Tuning an antibody against the toxin HicA

The starting design is an antibody Fv that sits on the toxin HicA from Coriobacteriia, with heavy-chain and light-chain loops covering neighbouring patches. All structures and binding effects here are computed estimates, and only experiments could confirm them.

Target sequence, possibly a single domain: MPLIYRSAVKLIRARGGVFTGHDREHDEFTMPWGDRVMVPRHRGDLSSGVEQDIRRKVQGTRREGG

Starting design: VH: EVQLVESGGGLVQPGRSLRLSCTTSGFTFSISVMSWFRQAPGKGLEWVGFIVSDGEYVTAEYAAFVKGRFTISRDDSRSIAYLQMTSLKPEDTAVYYCSRSNPKEPYYKYWGQGTLVTVSS VL: DILMTQTPLSLSVTPGQPASISCKSSQSLLRSSGKSALYWYLQKPGQSPQLLIYEASNRLSGVPERFSGSGSGTDFTLKIRRVEAEDVGVYYCMQNVQLPPTFGQGTKVEIK

Predicted structure:
Amino acid sequence: MPLIYRSAVKLIRARGGVFTGHDREHDEFTMPWGDRVMVPRHRGDLSSGVEQDIRRKVQGTRREGG
Amino acid sequence: EVQLVESGGGLVQPGRSLRLSCTTSGFTFSISVMSWFRQAPGKGLEWVGFIVSDGEYVTAEYAAFVKGRFTISRDDSRSIAYLQMTSLKPEDTAVYYCSRSNPKEPYYKYWGQGTLVTVSS
Amino acid sequence: DILMTQTPLSLSVTPGQPASISCKSSQSLLRSSGKSALYWYLQKPGQSPQLLIYEASNRLSGVPERFSGSGSGTDFTLKIRRVEAEDVGVYYCMQNVQLPPTFGQGTKVEIK
């Protein structure tokens, strides 16, 4: 399913990522293990490349317990 | 001055439960990443899990060996993090430390003194 | 999990002599920012770990200048230019580039 800004932020927050700043075009989030995730501020679907980057970074190689 | 103090350790029998507390002061607890680490006697350090908040949502994550037996929680009004341990095994015998980091400095600078948990018959 | 390998595991040093500890990771610790997520801790006898070096080469405020860290990617070194009695303890490297954060097995430094 394509990612939009709000859904991307939800994925980030679900893994403990928090807002740490922004630039002209992006909001910056930082994961608890230090990865920075840049989310474009625009309406509509994120590009597949941006979506893949976000999904990879929030994965954090965590194994699901139980 | 940043301070973390662990408490609640002791001797318990296998299969029992124990709750550890990490009492903190000197930093903004509500935006902190609070982690638990452990160190078996004479061994190295091992991450147990963390709890983090973004001001609205709280997320906890655990090392694979936990397998649902431990739960990390927090009480922001008292600036305390907890480690609830259940189904304890002799392998869980260790000094347990809490440590704090934050989003902009994602490394564990501040550590408590540790509390010893001994799981033995 | 990223395996962190320290050598040597034990080191006996005459006071005033240098010490060098190696830490190698099974995967690159380099973040996209260009910084290596590698950290050095000292655990003095009977104490909790204390951070010495962050991001491979940066001394934490208050850490003596005789401590230096170097390396990038997968190979890292901690050096103590002139070992003092207060430097006794176990040194650990740690990565925090991904979950779970993992430590080396430790290097015990003693004065002979």
């Amino acid at each position: 399913m394509p990612l939009i800004y709000r859904s991307a932020v939800k994925l980030i927050r679900a893994r403990g990522g928090v807002f740490t700043g922004h630039d002209r075009e992006h909001d910056e989030f930082t994961m608890p293990w230090g990865d920075r995730v840049m989310v474009p501020r625009h309406r509509g679907d994120l590009s597949s490349g941006v979506e893949q980057d976000i999904r990879r970074k929030v994965q954090g190689t965590r194994r699901e317990g139980g | 001055e940043v301070q973390l103090v662990e408490s609640g350790g002791g001797l318990v029998q296998p299969g029992r439960s124990l709750r550890l507390s990490c009492t903190t002061s000197g930093f903004t607890f509500s935006i902190s990443v609070m982690s638990w680490f452990r160190q078996a006697p004479g061994k190295g350090l091992e991450w147990v899990g963390f709890i983090v908040s973004d001001g609205e949502y709280v997320t906890a994550e655990y090392a694979a060996f936990v397998k649902g037996r431990f739960t990390i929680s927090r009480d922001d009004s008292r600036s305390i993090a907890y480690l609830q341990m259940t189904s304890l095994k002799p392998e869980d015998t260790a000094v347990y430390y809490c440590s704090r980091s934050n989003p902009k400095e994602p490394y564990y600078k501040y550590w408590g003194q540790g509390t010893l948990v001994t799981v033995s018959s | 999990d990223i395996l962190m390998t320290q050598t040597p595991l034990s080191l006996s040093v005459t006071p005033g002599q240098p010490a060098s500890i190696s830490c190698k990771s099974s995967q690159s610790l380099l973040r996209s920012s260009g910084k290596s997520a590698l950290y050095w801790y000292l655990q003095k006898p009977g104490q909790s770990p204390q951070l010495l070096i962050y991001e491979a080469s940066n001394r934490l405020s208050g850490v003596p200048e005789r401590f230096s860290g170097s390396g990038s990617g997968t190979d890292f070194t901690l050096k103590i230019r002139r070992v003092e009695a207060e430097d006794v303890g176990v040194y650990y490297c740690m990565q925090n580039v991904q979950l779970p954060p993992t430590f080396g097995q430790g290097t015990k430094v003693e004065i002979k």

Binder residues carry H: for the heavy chain or L: for the light chain, and target residues have no prefix. Numbering is sequential along each chain. CDR-H2 lies against R13, R15, G16, V18 and P32, CDR-H3 reaches V18, T20 and G34, and the light chain meets W33, G34, G60 and T61. Each trial modifies the running best, initially the starting design, and is compared with it.

Trial 1. H:V52 packs against G16 and P32, while L:N96 and L:L99 touch W33, and L:L99 also forms a backbone hydrogen bond with G60. What does H:V52D/L:N96Y/L:L99F do? Prediction: the effect is strongly negative, and no reliable pose emerges. A buried charge or crowding by the new rings could be responsible, but the causes cannot be separated.

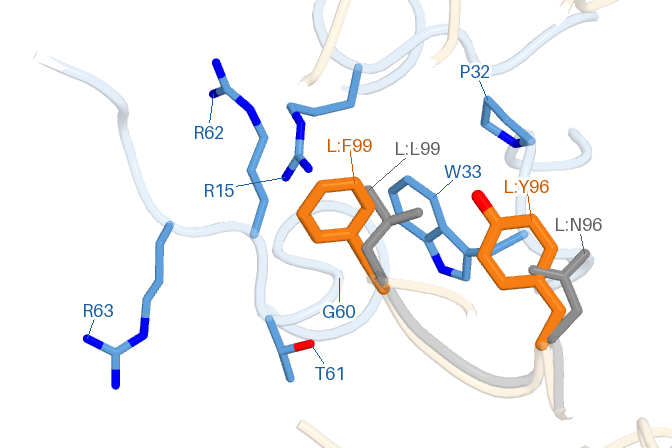
L:L99F and L:N96Y near P32, W33 and G60, overlaid on the earlier pose, with old side chains gray, new ones orange and target residues blue. Only one of the repeated predictions is pictured each time, with dashes for its possible hydrogen bonds; the text counts only contacts that most of the models share.

Trial 2. What about L:L99F alone, replacing the leucine that meets W33 and G60? Prediction: essentially no change, so leucine stays. Phenylalanine keeps both interactions, suggesting there is room for a ring and that this substitution alone does not explain trial 1.

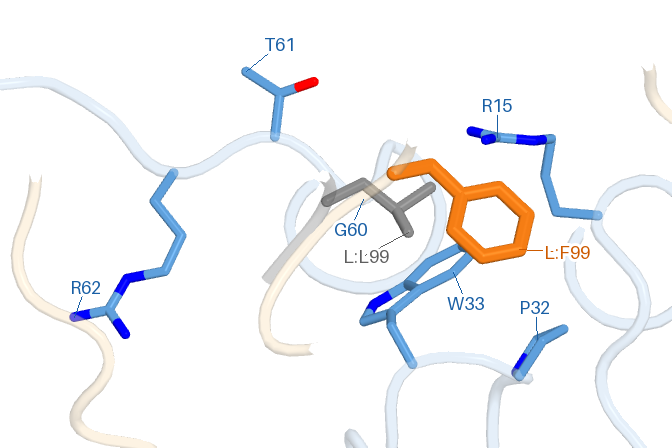
L:L99F with target W33, G60 and T61.

Trial 3. H:V52 rests on G16 and P32, H:K104 lies against T20, and L:R31 touches G34 and hydrogen-bonds to the W33 backbone. How does H:V52L/H:K104N/L:R31K fare? Prediction: it binds far more weakly, with no dependable pose. Leucine may crowd the valine's site, or the other replacements may lose useful reach.

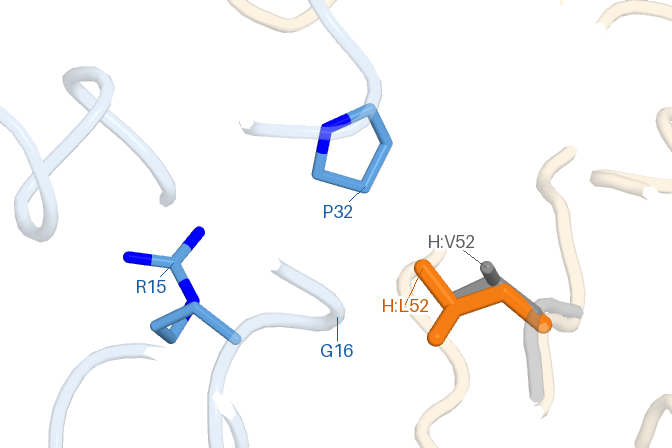
H:V52L near R15, G16 and P32, overlaid on the earlier pose.

Trial 4. H:D54 forms a salt bridge with R13 and touches V18. What happens with H:D54Y? Prediction: the effect is negative. Tyrosine packs against R13, V18 and F19, but the pose shifts and H:E56 also loses its salt bridge to R13. The added packing apparently cannot replace the charge pairing.

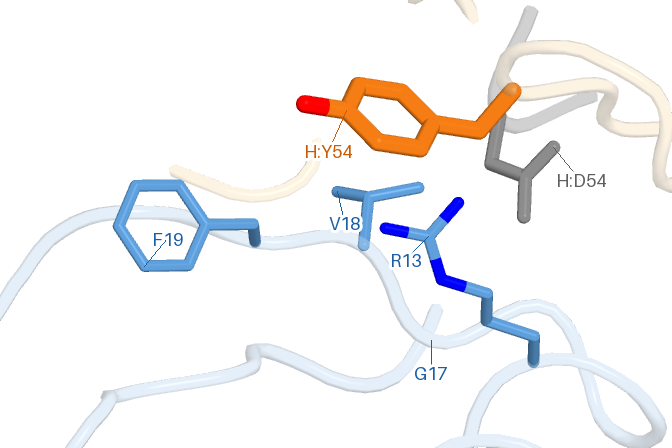
H:D54Y with target R13, V18 and F19.

Trial 5. H:F50 contacts P32, H:Y57 contacts R13, and L:Q98 contacts T61. Where does H:F50M/H:Y57R/L:Q98M lead? Prediction: to weaker binding. All three keep their partners, and L:M98 adds G60, but L:N96 leaves W33 and L:L99 loses its bond to G60. Placing arginine against R13 may add repulsion, though no substitution is isolated.

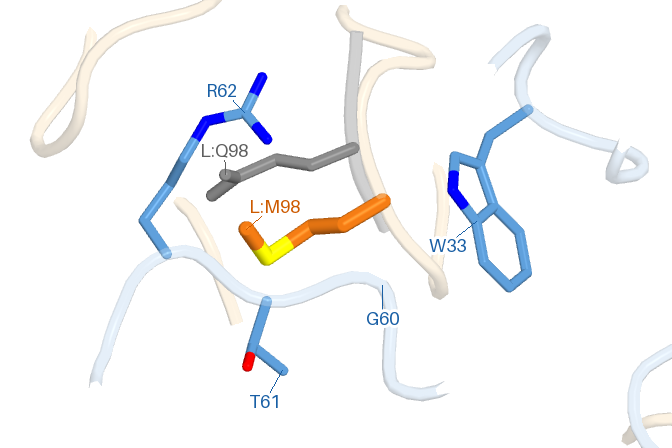
L:Q98M with target W33, G60 and T61.

Trial 6. L:N96 packs against W33. What follows from L:N96D, which keeps the shape and adds a charge? Prediction: a large negative effect, leaving no trustworthy pose. A likely reason is that a carboxylate pays heavily for shedding water beside the tryptophan ring.

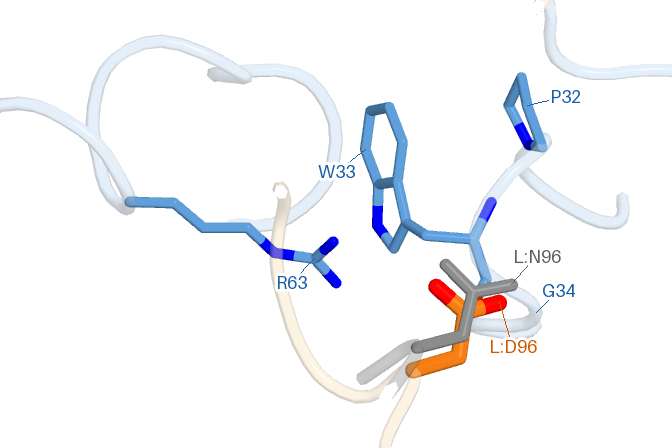
L:N96D with target P32, W33 and G34.

Trial 7. How does L:L99S affect the position that touches W33 and bonds to G60? Prediction: the effect is neutral, and the running best is unchanged. Serine still reaches W33, although the backbone bond disappears. Together with trial 2, this suggests a position tolerant of different sizes.

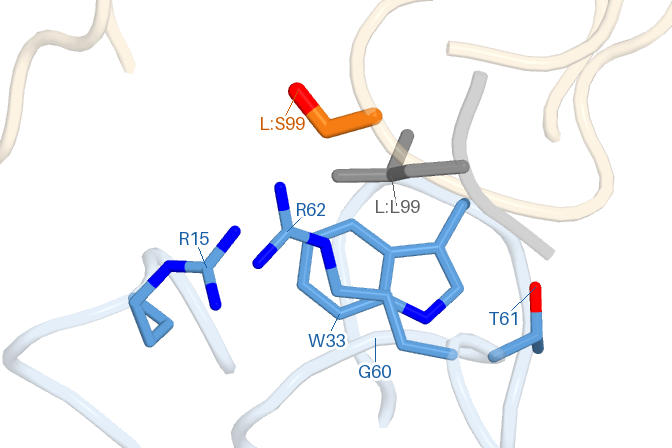
L:L99S with target W33 and G60.

Trial 8. H:T59 hydrogen-bonds to the R13 backbone and packs against R15 and G16, while L:N96 and L:L99 meet W33. What does H:T59N/L:N96T/L:L99S bring? Prediction: the design binds more weakly. The pose moves, H:N59 bonds to the A14 backbone instead, and L:T96 only grazes W33. Since L:L99S is neutral alone, lost packing at the other two positions is the likelier cause.

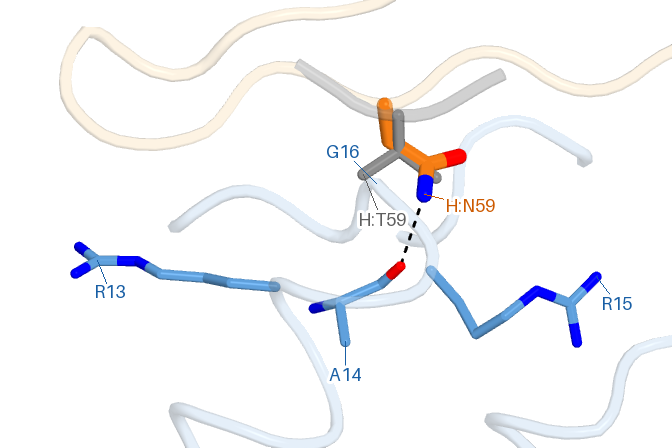
H:T59N with target R13, A14, R15 and G16.

Trial 9. What does L:N96M make of the asparagine's contact with W33? Prediction: the effect is positive, and this becomes the running best. Methionine keeps the W33 contact, while H:V33 gains packing on P32 and H:E56 on R13. A flexible, nonpolar side chain probably suits the tryptophan better than an amide or a carboxylate.

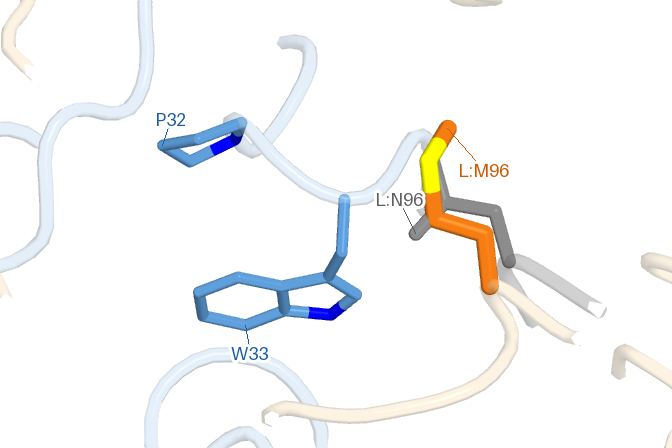
L:N96M with target P32 and W33.

Trial 10. In the running best, H:P106 lies against T30 and G34. How does H:P106Y compare? Prediction: it binds more weakly and is dropped. Tyrosine hydrogen-bonds to the T30 backbone and adds M31 and P32, while H:V33 loses P32. These contacts do not readily explain the decline, but proline may help hold CDR-H3 in shape.

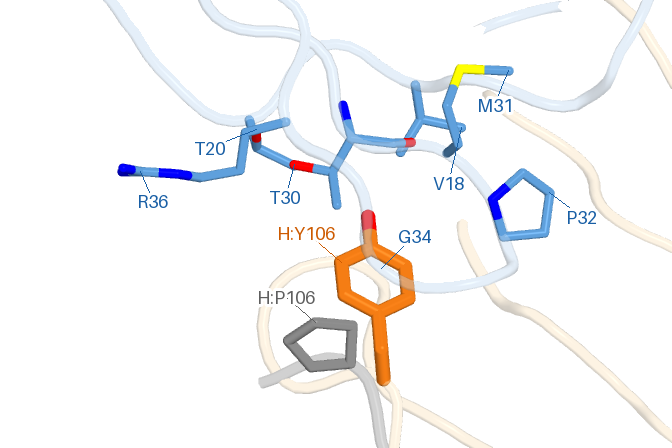
H:P106Y with target T30, M31, P32 and G34.

Trial 11. H:F50 packs on P32, L:Q98 packs on T61, and L:S28 has no consistent partner. What results from H:F50M/L:S28Y/L:Q98T? Prediction: a strongly negative effect. H:M50 keeps P32, L:Y28 brushes R62 and E64, and L:T98 bonds to the G60 backbone, but the packing gained in trial 9 disappears. H:F50M also features in trial 5, hinting that the ring matters without proving it.

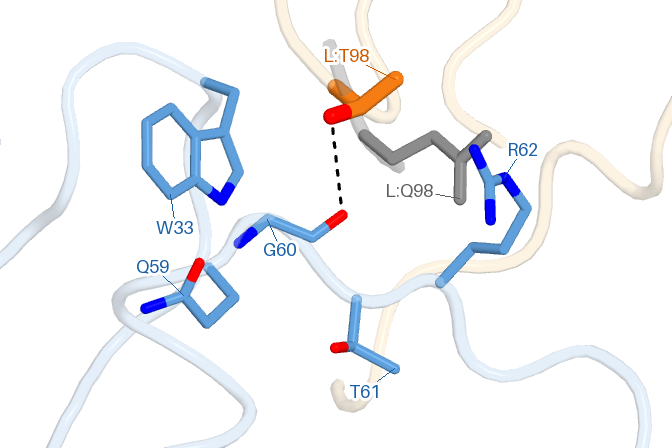
L:Q98T with target G60, T61 and R62.

Trial 12. L:R31 bonds to the W33 backbone, touches G34 and now forms a salt bridge with D35. What does L:R31N do? Prediction: the variant binds more weakly. Asparagine only skims D35 and R62, and new hydrogen bonds from L:L30 and L:S32 do not compensate. Arginine's length and charge both seem suited to this loop.

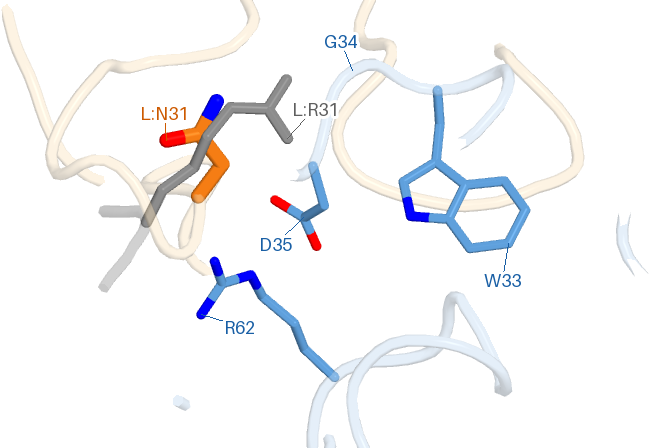
L:R31N with target W33, G34, D35 and R62.

Trial 13. H:Y57 rests against R13 and A14. What is the effect of H:Y57I? Prediction: tighter binding, so the substitution is carried forward. Isoleucine touches only R13, and the contacts offer no clear explanation. A compact hydrocarbon side chain may fit the nonpolar stem of the arginine more comfortably.

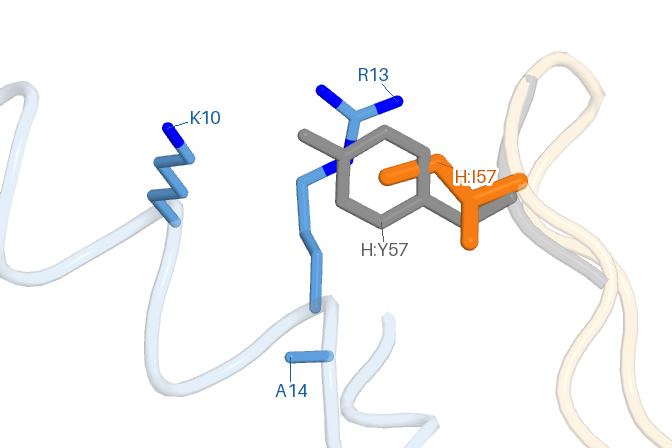
H:Y57I with target K10, R13 and A14.

Trial 14. H:T59 packs against R15 and G16, whereas H:M34 and H:S101 make no lasting target contact. How does H:M34T/H:T59H/H:S101F turn out? Prediction: the effect is positive, and all three join the running best. H:H59 keeps the threonine's partners, H:F101 grazes P32, and H:T34 stays off the target. H:I31 and H:D54 gain packing on V18, and H:P103 on T30. The loops may settle better, but no single substitution can take the credit.

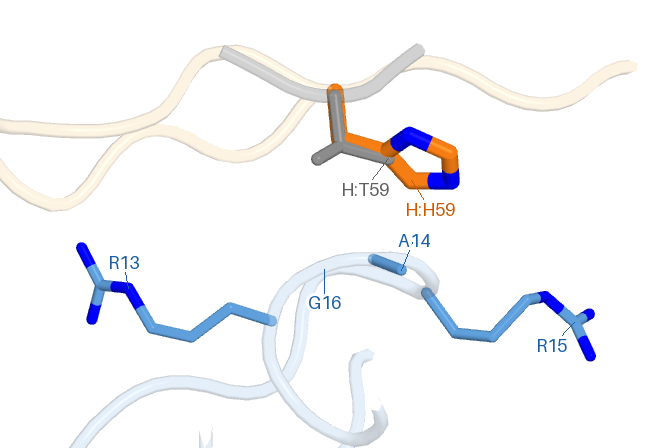
H:T59H with target R13, R15 and G16.

Trial 15. H:V52 sits on G16, H:F101 lightly touches P32, and L:L99 meets W33. What comes of H:V52L/H:F101L/L:L99Y? Prediction: far weaker binding and no credible pose, so none is kept. Every variant replacing H:V52 loses its pose, suggesting a tight site, although each carries other substitutions too.

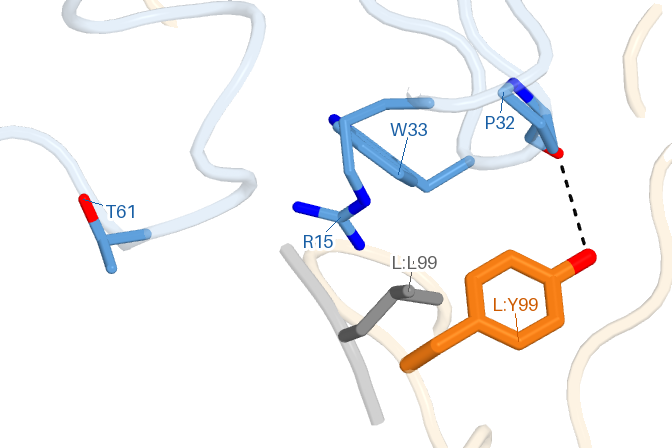
L:L99Y near P32, W33 and T61, overlaid on the earlier pose.

The overall best comes from trial 14 and carries H:M34T/H:Y57I/H:T59H/H:S101F/L:N96M. It is predicted to bind much more tightly than the starting design, with a confidently modelled interface.

Final design: VH: EVQLVESGGGLVQPGRSLRLSCTTSGFTFSISVTSWFRQAPGKGLEWVGFIVSDGEIVHAEYAAFVKGRFTISRDDSRSIAYLQMTSLKPEDTAVYYCSRFNPKEPYYKYWGQGTLVTVSS VL: DILMTQTPLSLSVTPGQPASISCKSSQSLLRSSGKSALYWYLQKPGQSPQLLIYEASNRLSGVPERFSGSGSGTDFTLKIRRVEAEDVGVYYCMQMVQLPPTFGQGTKVEIK

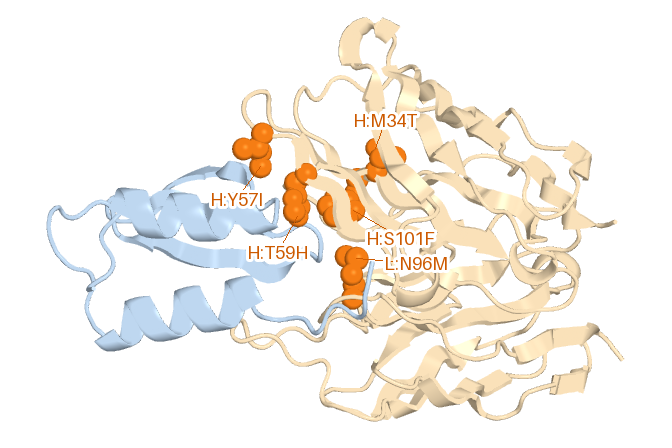
The final complex, with the target pale blue, the binder pale orange and side chains that differ from the start as orange spheres.

The predictions favor a binder that pairs the target's charges and gives its nonpolar patches well-fitting side chains. Acidic H:D54 and H:E56 meet R13, framework H:E61 meets R15, and the long, basic L:R31 reaches D35 and the W33 backbone. Methionine suits L:96 beside W33, and isoleucine suits H:57 beside R13. Proline is preferred to tyrosine at H:106, while L:99 accepts leucine, phenylalanine or serine. With less certainty, the predictions support keeping H:V52 against G16, H:F50 against P32, and the trio from trial 14 together. They argue against a negative charge at L:96 and against trading salt bridges or a loop proline for a larger contact surface.